Designing a nanobody against a DUF3168 protein

An aspartate on a loop of the target sits in a web of polar contacts, meeting both backbone and lysine side chains of the starting nanobody. Beside that loop run strands with a mix of hydrophobic and polar side chains. The target is a DUF3168 domain-containing protein from the Rhizobium/Agrobacterium group, possibly just one domain of it. All structures here are predicted, and every verdict on binding is computed from them rather than measured.

Target sequence: MSAQVDYHKALYALMTGNAALMSLIDGVHDRVPEKPFKTKNAYVSFGSAVVVDDGADCIVSDIHTRQIDVWSRKVGSIECGRIVDAVKKAVHDKDITLDDGQTVHALVDLSRIILDADGLTWHGILQVTASIEDIG

Starting nanobody: QVQLVESGGGLVQAGGSLRLSCAASGIDFRVYKMAWYRQDPGKQRALVARINPFGRIKYDDSVKGRFTISRDNAKNTVHLQMNSLKPEDTAVYYCNAETALGLENYWGQGTQVTVSS

Co-folded model of the target and the binder:
Amino acid sequence: MSAQVDYHKALYALMTGNAALMSLIDGVHDRVPEKPFKTKNAYVSFGSAVVVDDGADCIVSDIHTRQIDVWSRKVGSIECGRIVDAVKKAVHDKDITLDDGQTVHALVDLSRIILDADGLTWHGILQVTASIEDIG
Amino acid sequence: QVQLVESGGGLVQAGGSLRLSCAASGIDFRVYKMAWYRQDPGKQRALVARINPFGRIKYDDSVKGRFTISRDNAKNTVHLQMNSLKPEDTAVYYCNAETALGLENYWGQGTQVTVSS
Repeated sequence: MSAQVDYHKALYALMTGNAALMSLIDGVHDRVPEKPFKTKNAYVSFGSAVVVDDGADCIVSDIHTRQIDVWSRKVGSIECGRIVDAVKKAVHDKDITLDDGQTVHALVDLSRIILDADGLTWHGILQVTASIEDIG
Repeated sequence: QVQLVESGGGLVQAGGSLRLSCAASGIDFRVYKMAWYRQDPGKQRALVARINPFGRIKYDDSVKGRFTISRDNAKNTVHLQMNSLKPEDTAVYYCNAETALGLENYWGQGTQVTVSS
């Protein structure tokens, strides 16, 4: 199982296992359904995944950054901010055990909120980064 | 407002030691990779040492065994312990903070290190 796939699954599990986050959103989606906005008018999805060599001495590892997207159609940016904060609490500064038994540490190193081009949807963006050893 | 403030530079005799410090404010320090760069007159800045949020370290080959980078996340500081200094180590040293993808990139004002023979 590739490290990138394992990292994705771990982030998904951290979010879906967090009751505070799940109470604010309609779901966390790897593949966004046709009508993702339900009674809570918000959901979370995954964006880009970026992998770069971390260039460290004596250790072969890569830096994995996964984008998490918050989509909110509630009024104003404040509710989107609450959801972004809840996602951050679910995944930031967490130790994650991957399928190969490796423990990695996840950090949110970017979060921001923008109004989507449709003028109706607030878009929260988080980038969650971990150093993952290349076990081959 | 993001600020990186270097200190600890100065004049030292060859074979001596200096400890550079960089105090960071206005950022969530622990999530940044922190680095020291040096700049010689007429040249581009060159990496001396880097420590990422996960504790992974990279040194330039010319300083391995002599310099040690460390960070203190509680005090929002990064340090460069410079031992066995040589005249070739004379340069302006800059503190750098950067996120993993480089979307945020900050520099200090620089501190002069001068090593006399």

Residues are numbered sequentially along each chain, without an antibody numbering scheme. Substitutions are always in the nanobody, and each mutant is compared with the reference, the top-ranked design up to that point.

1. What does A100D do in CDR3? It is predicted to weaken binding sharply. The nanobody's Ala100 makes a backbone hydrogen bond to target Asp109 and rests against target Thr129, whereas the mutant has no reliable placement on the target. A larger, negative side chain beside Asp109 probably brings both crowding and repulsion. Alanine stays.

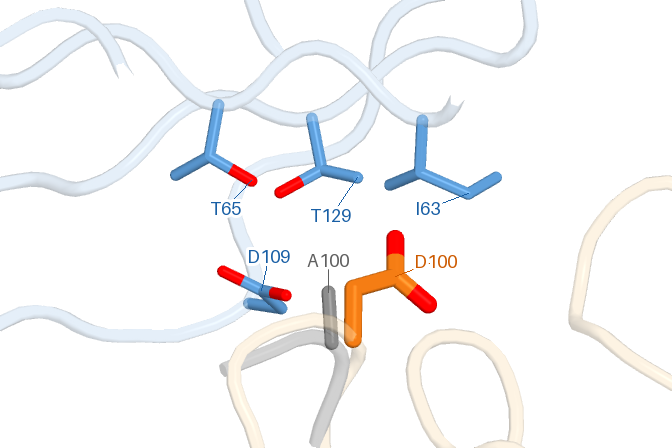
A100D, laid onto the earlier design's pose near target Ile63, Thr65, Asp109 and Thr129, with the old side chain gray, the new one orange and target residues blue. Throughout, dashed lines are the polar contacts of just the one model drawn; some don't hold up in repeat predictions, and the text doesn't count them.

2. How does D28N fare in CDR1? The mutant ranks worse. The nanobody's Asp28 has no consistent contact with the target, yet swapping its carboxylate for a neutral amide leaves the binding arrangement uncertain. The contacts do not explain this, and the starting design remains the reference.

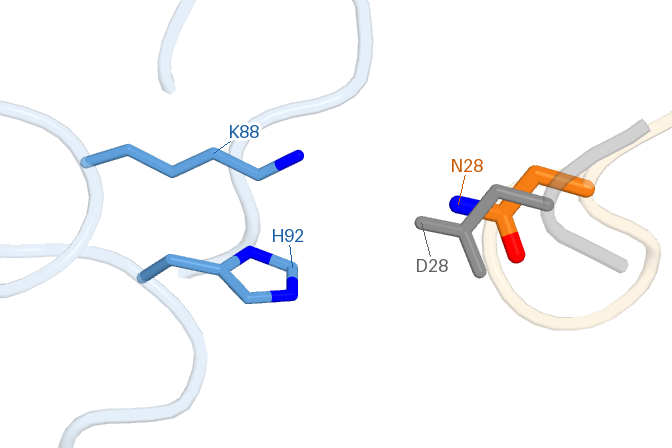
D28N, shown with target Lys88 and His92.

3. What comes of T99N in CDR3? Predicted affinity rises. The nanobody's Thr99 only grazes target Asp109, while Asn99 lies against it and hydrogen-bonds to its backbone. The amide seems to have the reach that threonine's hydroxyl lacks. The nanobody's Glu104 also gains contact with target Leu110, and this mutant becomes the reference.

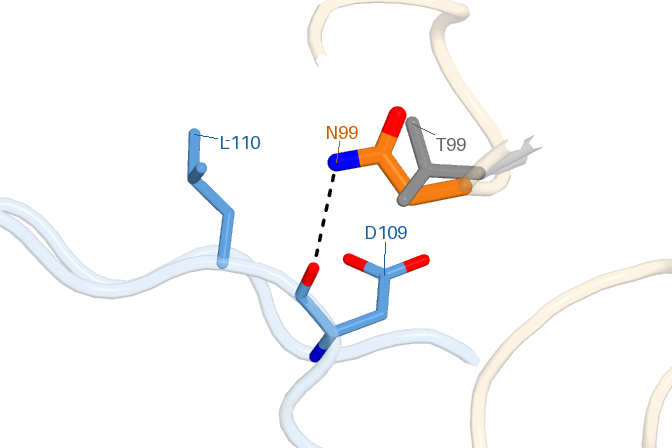
T99N, shown with target Asp109 and Leu110.

4. What happens with D28H in CDR1? This substitution is predicted to diminish binding greatly. In the current reference, Asp28 just brushes target His92, and with histidine the nanobody cannot be positioned with confidence. Both replacements so far remove a negative charge, which may matter for the loop's shape or its attraction to the target, but so faint a contact settles nothing. Asp28 is kept.

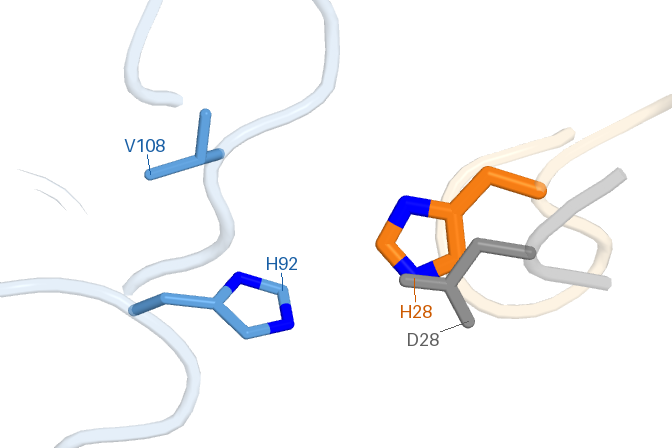
D28H, shown with target His92 and Val108.

5. What is the effect of L101R in CDR3? Predicted affinity falls steeply. The nanobody's Leu101 nestles against target Val50 and Thr65, and the arginine mutant has no dependable docked structure. This patch likely suits a compact hydrocarbon side chain better than a long, charged one that is costly to strip of water. The reference is unchanged.

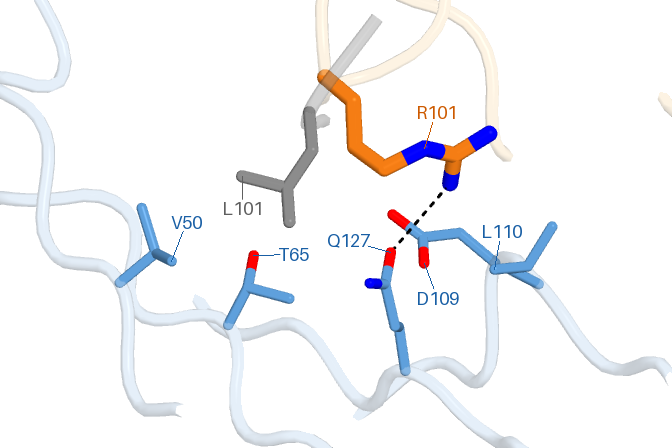
L101R, shown with target Val50, Thr65, Asp109, Leu110 and Gln127.

6. How do V31I in CDR1 and L101M in CDR3 perform together? The pair ranks far worse. In the reference, Val31 sits against target Leu107 and Asp109, and Leu101 against target Val50 and Thr65. The mutant's placement is unresolved. Both substitutions stay hydrophobic, so shape may matter as well as chemistry, but either could be responsible. Neither is carried forward.

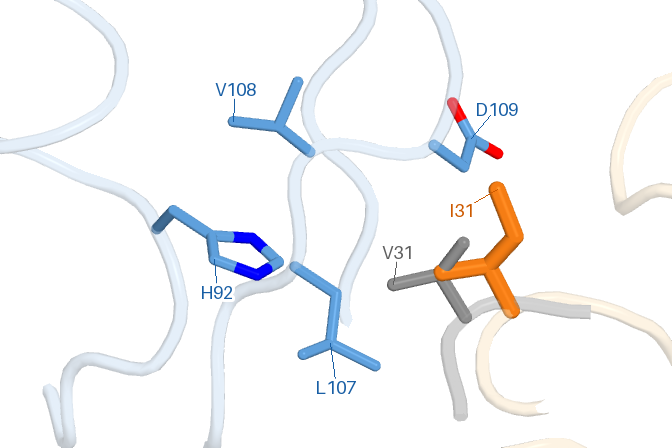
V31I, shown with target His92, Leu107, Val108 and Asp109.

7. What does F54W bring to CDR2? It is predicted to strengthen binding. The nanobody's Phe54 covers target Ile63, Leu107, Thr129, Ala130 and Ser131. Tryptophan keeps all of these and adds a hydrogen bond to the backbone of target His105, plausibly through the ring NH that phenylalanine lacks. Nearby, the nanobody's Arg50 gains a hydrogen bond to the backbone of target Asp54, and its Pro53 settles against target Leu107. The reference now carries T99N and F54W.

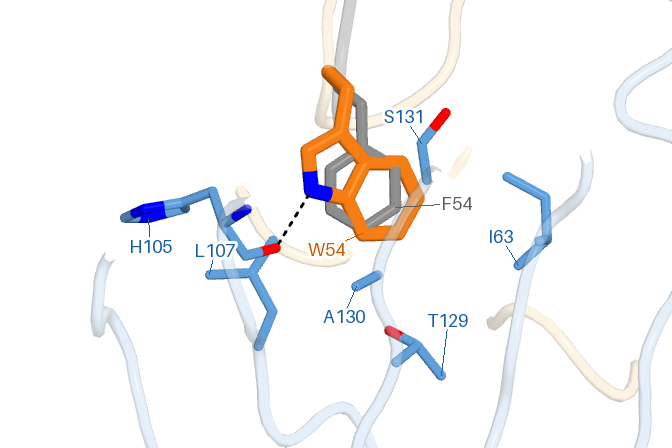
F54W, shown with target Ile63, His105, Leu107, Thr129, Ala130 and Ser131.

8. Where does R30H in CDR1 leave the design? Predicted affinity is essentially unchanged. The nanobody's Arg30 hydrogen-bonds to target His92 and lies along target Asp93, forming a salt bridge with it. His30 gives up the His92 bond and the salt bridge, but still leans on Asp93 and hydrogen-bonds to it. A full positive charge appears dispensable here. The reference keeps arginine.

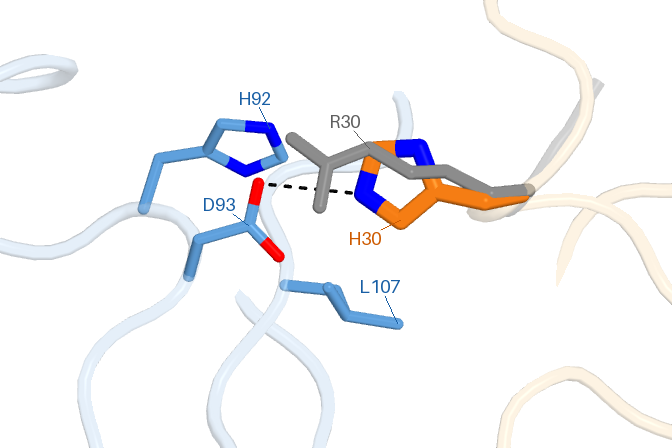
R30H, shown with target His92, Asp93 and Leu107.

9. And what of R30N at the same position? Predicted affinity falls. Asn30 loses arginine's contacts with target His92 and Asp93 and merely skims target Leu107. The nanobody's Arg50 also loses its bond to the backbone of target Asp54, and its Arg56 parts from target Ala56. Taken with the histidine mutant, this suggests that position 30 needs to engage Asp93, which asparagine does not manage. The substitution is dropped.

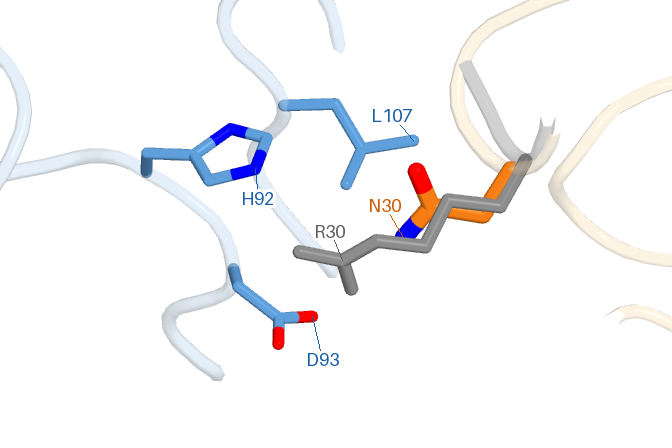
R30N, shown with target His92, Asp93 and Leu107.

10. What follows from combining W54Y in CDR2 with N99D in CDR3? Together they are predicted to weaken binding severely. The reference uses Trp54 to cover the patch around target Leu107 and bond to the His105 backbone, and Asn99 to bond to the backbone of target Asp109. The mutant yields no trustworthy complex. Tyrosine lacks the indole NH, and aspartate puts a negative charge beside Asp109, but their effects cannot be separated. Trp54 and Asn99 remain.

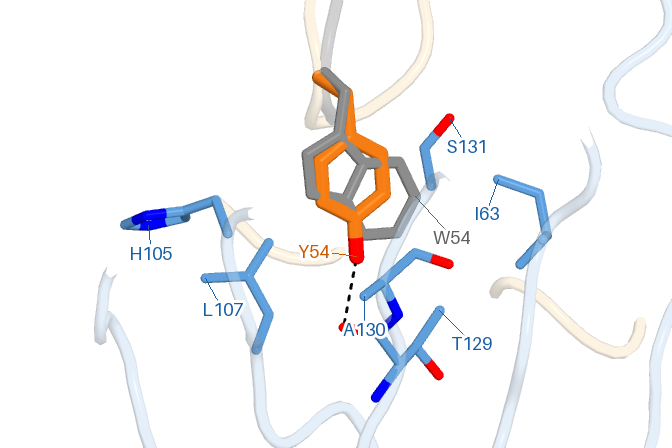
W54Y, shown with target Ile63, His105, Leu107, Thr129, Ala130 and Ser131.

11. How does N99Q play out in CDR3? It ranks much worse. Gln99 keeps asparagine's hydrogen bond to the backbone of target Asp109 but loses the close fit against that residue. The nanobody's Ala100 lets go of target Asp109 and Thr129, and its Glu104 leaves target Leu110. Its Arg56 gains a salt bridge with target Asp54 and a hydrogen bond to target Ser131, evidently without making up the loss. The extra methylene probably pushes CDR3 out of position, and Asn99 is retained.

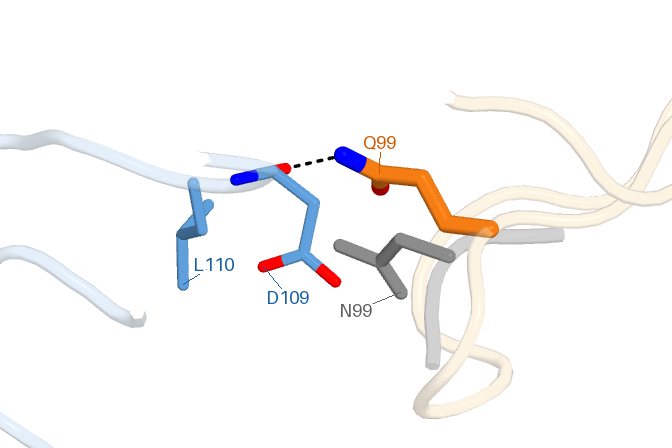
N99Q, shown with target Asp109 and Leu110.

12. What do D28A and V31H do together in CDR1? They are predicted to diminish binding substantially. In the reference, Asp28 is in marginal contact with target His92, and Val31 fits against target Leu107 and Asp109. No convincing arrangement emerges for the mutant. Histidine may be too bulky at position 31, but other replacements of Asp28 rank worse on their own, so the cause is unclear. Both substitutions are discarded.

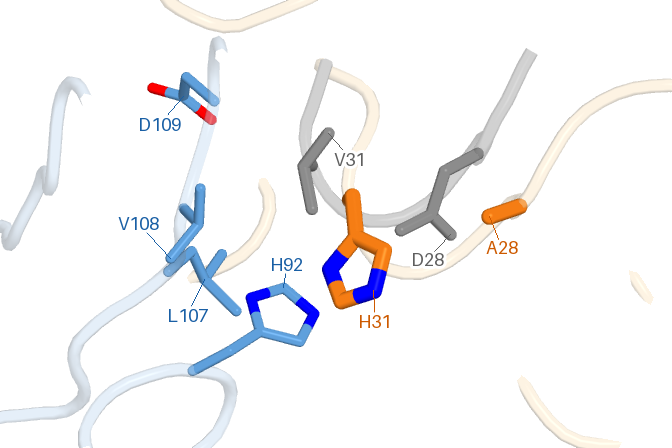
V31H and D28A, shown with target His92, Leu107, Val108 and Asp109.

13. What does N99T, a return to the starting CDR3 residue, do alongside Trp54? Predicted affinity drops. Thr99 touches target Asp109 but lacks asparagine's hydrogen bond to its backbone. The nanobody's Glu104 loses target Leu110, its Arg50 loses the bond to target Asp54, and its Arg56 trades contact with target Ala56 for a hydrogen bond to target Ser61. Asparagine stays, apparently a good length between threonine and glutamine.

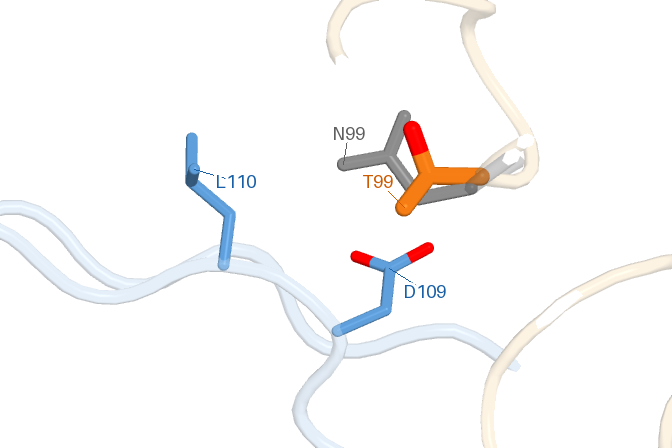
N99T, shown with target Asp109 and Leu110.

14. How does R30H in CDR1 fare when joined by L103E in CDR3? The combination is predicted to boost binding. His30 again replaces arginine's salt bridge to target Asp93 with a hydrogen bond and gives up the bond to target His92. Glu103 lies against target Leu110, just as Leu103 does. Since R30H alone makes no clear difference to this same reference, the gain likely depends on L103E, though these contacts do not show why. Both substitutions enter the reference.

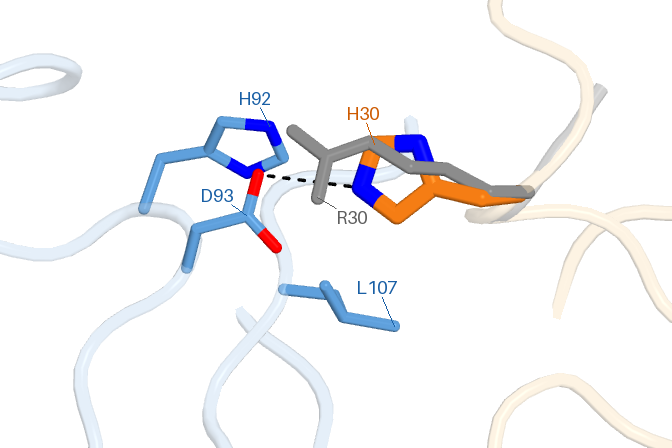
R30H, shown with target His92, Asp93 and Leu107.

15. What is the result of R56N in CDR2? The mutant ranks better. The nanobody's Arg56 stretches across target Asp54, Ala56 and Ile59, with a salt bridge to Asp54. Asn56 loses that bridge and the Ala56 contact, stays against Ile59, and hydrogen-bonds to target Asp54, Ser61 and Ser131. A short amide that can both donate and accept hydrogen bonds seems to suit this polar cluster better than a long, flexible cation. R56N is kept.

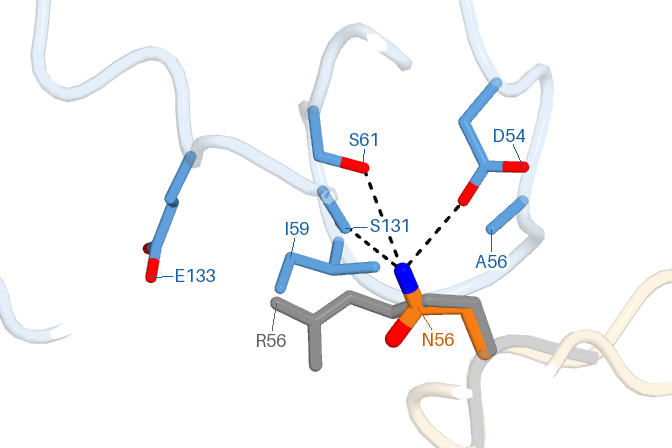
R56N, shown with target Asp54, Ala56, Ile59, Ser61, Ser131 and Glu133.

The best design overall carries R30H, F54W, R56N, T99N and L103E. It ranks far better than the start, and its interface is predicted with confidence. In this model, the nanobody's Asn52 also hydrogen-bonds to target Asp54 and its Glu103 to target Gln127, while Asn99 rests against target Asp109 without the earlier hydrogen bond.

Final nanobody: QVQLVESGGGLVQAGGSLRLSCAASGIDFHVYKMAWYRQDPGKQRALVARINPWGNIKYDDSVKGRFTISRDNAKNTVHLQMNSLKPEDTAVYYCNAENALGEENYWGQGTQVTVSS

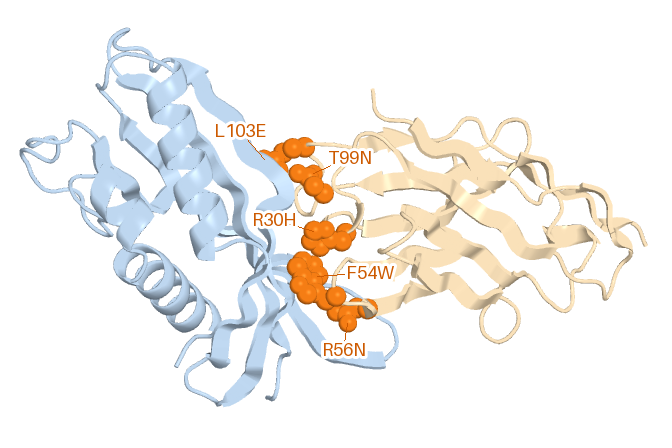
The whole final complex, with the target pale blue, the nanobody pale orange and side chains that differ from the start as orange spheres.

What does this target want from a binder? In CDR2, the predictions favor tryptophan at position 54, covering the strands around target Leu107 and bonding to the His105 backbone, and a short amide at position 56 among target Asp54, Ser61 and Ser131. Target Asp57 is held at both start and finish by the backbones of the nanobody's Ile57 and Tyr59 and by salt bridges from its Lys58 and Lys64, though no mutant tests these.

In CDR3, the predictions favor asparagine at 99 and a small alanine at 100 against target Asp109, leucine at 101 against target Val50 and Thr65, and probably glutamate at 103 beside target Leu110 and Gln127. In CDR1, they favor histidine or arginine at 30 to engage target Asp93. Aspartate at 28 is worth keeping for reasons that remain unclear, and so is valine at 31, although it is only ever changed in pairs.

The predictions argue against a negative charge at nanobody position 100, arginine at 101, asparagine at 30, and either threonine or glutamine at 99. Although the site is rich in aspartates, the best design sheds arginines at 30 and 56, which suggests that well-placed hydrogen bonds and a close fit can count for more here than added positive charge.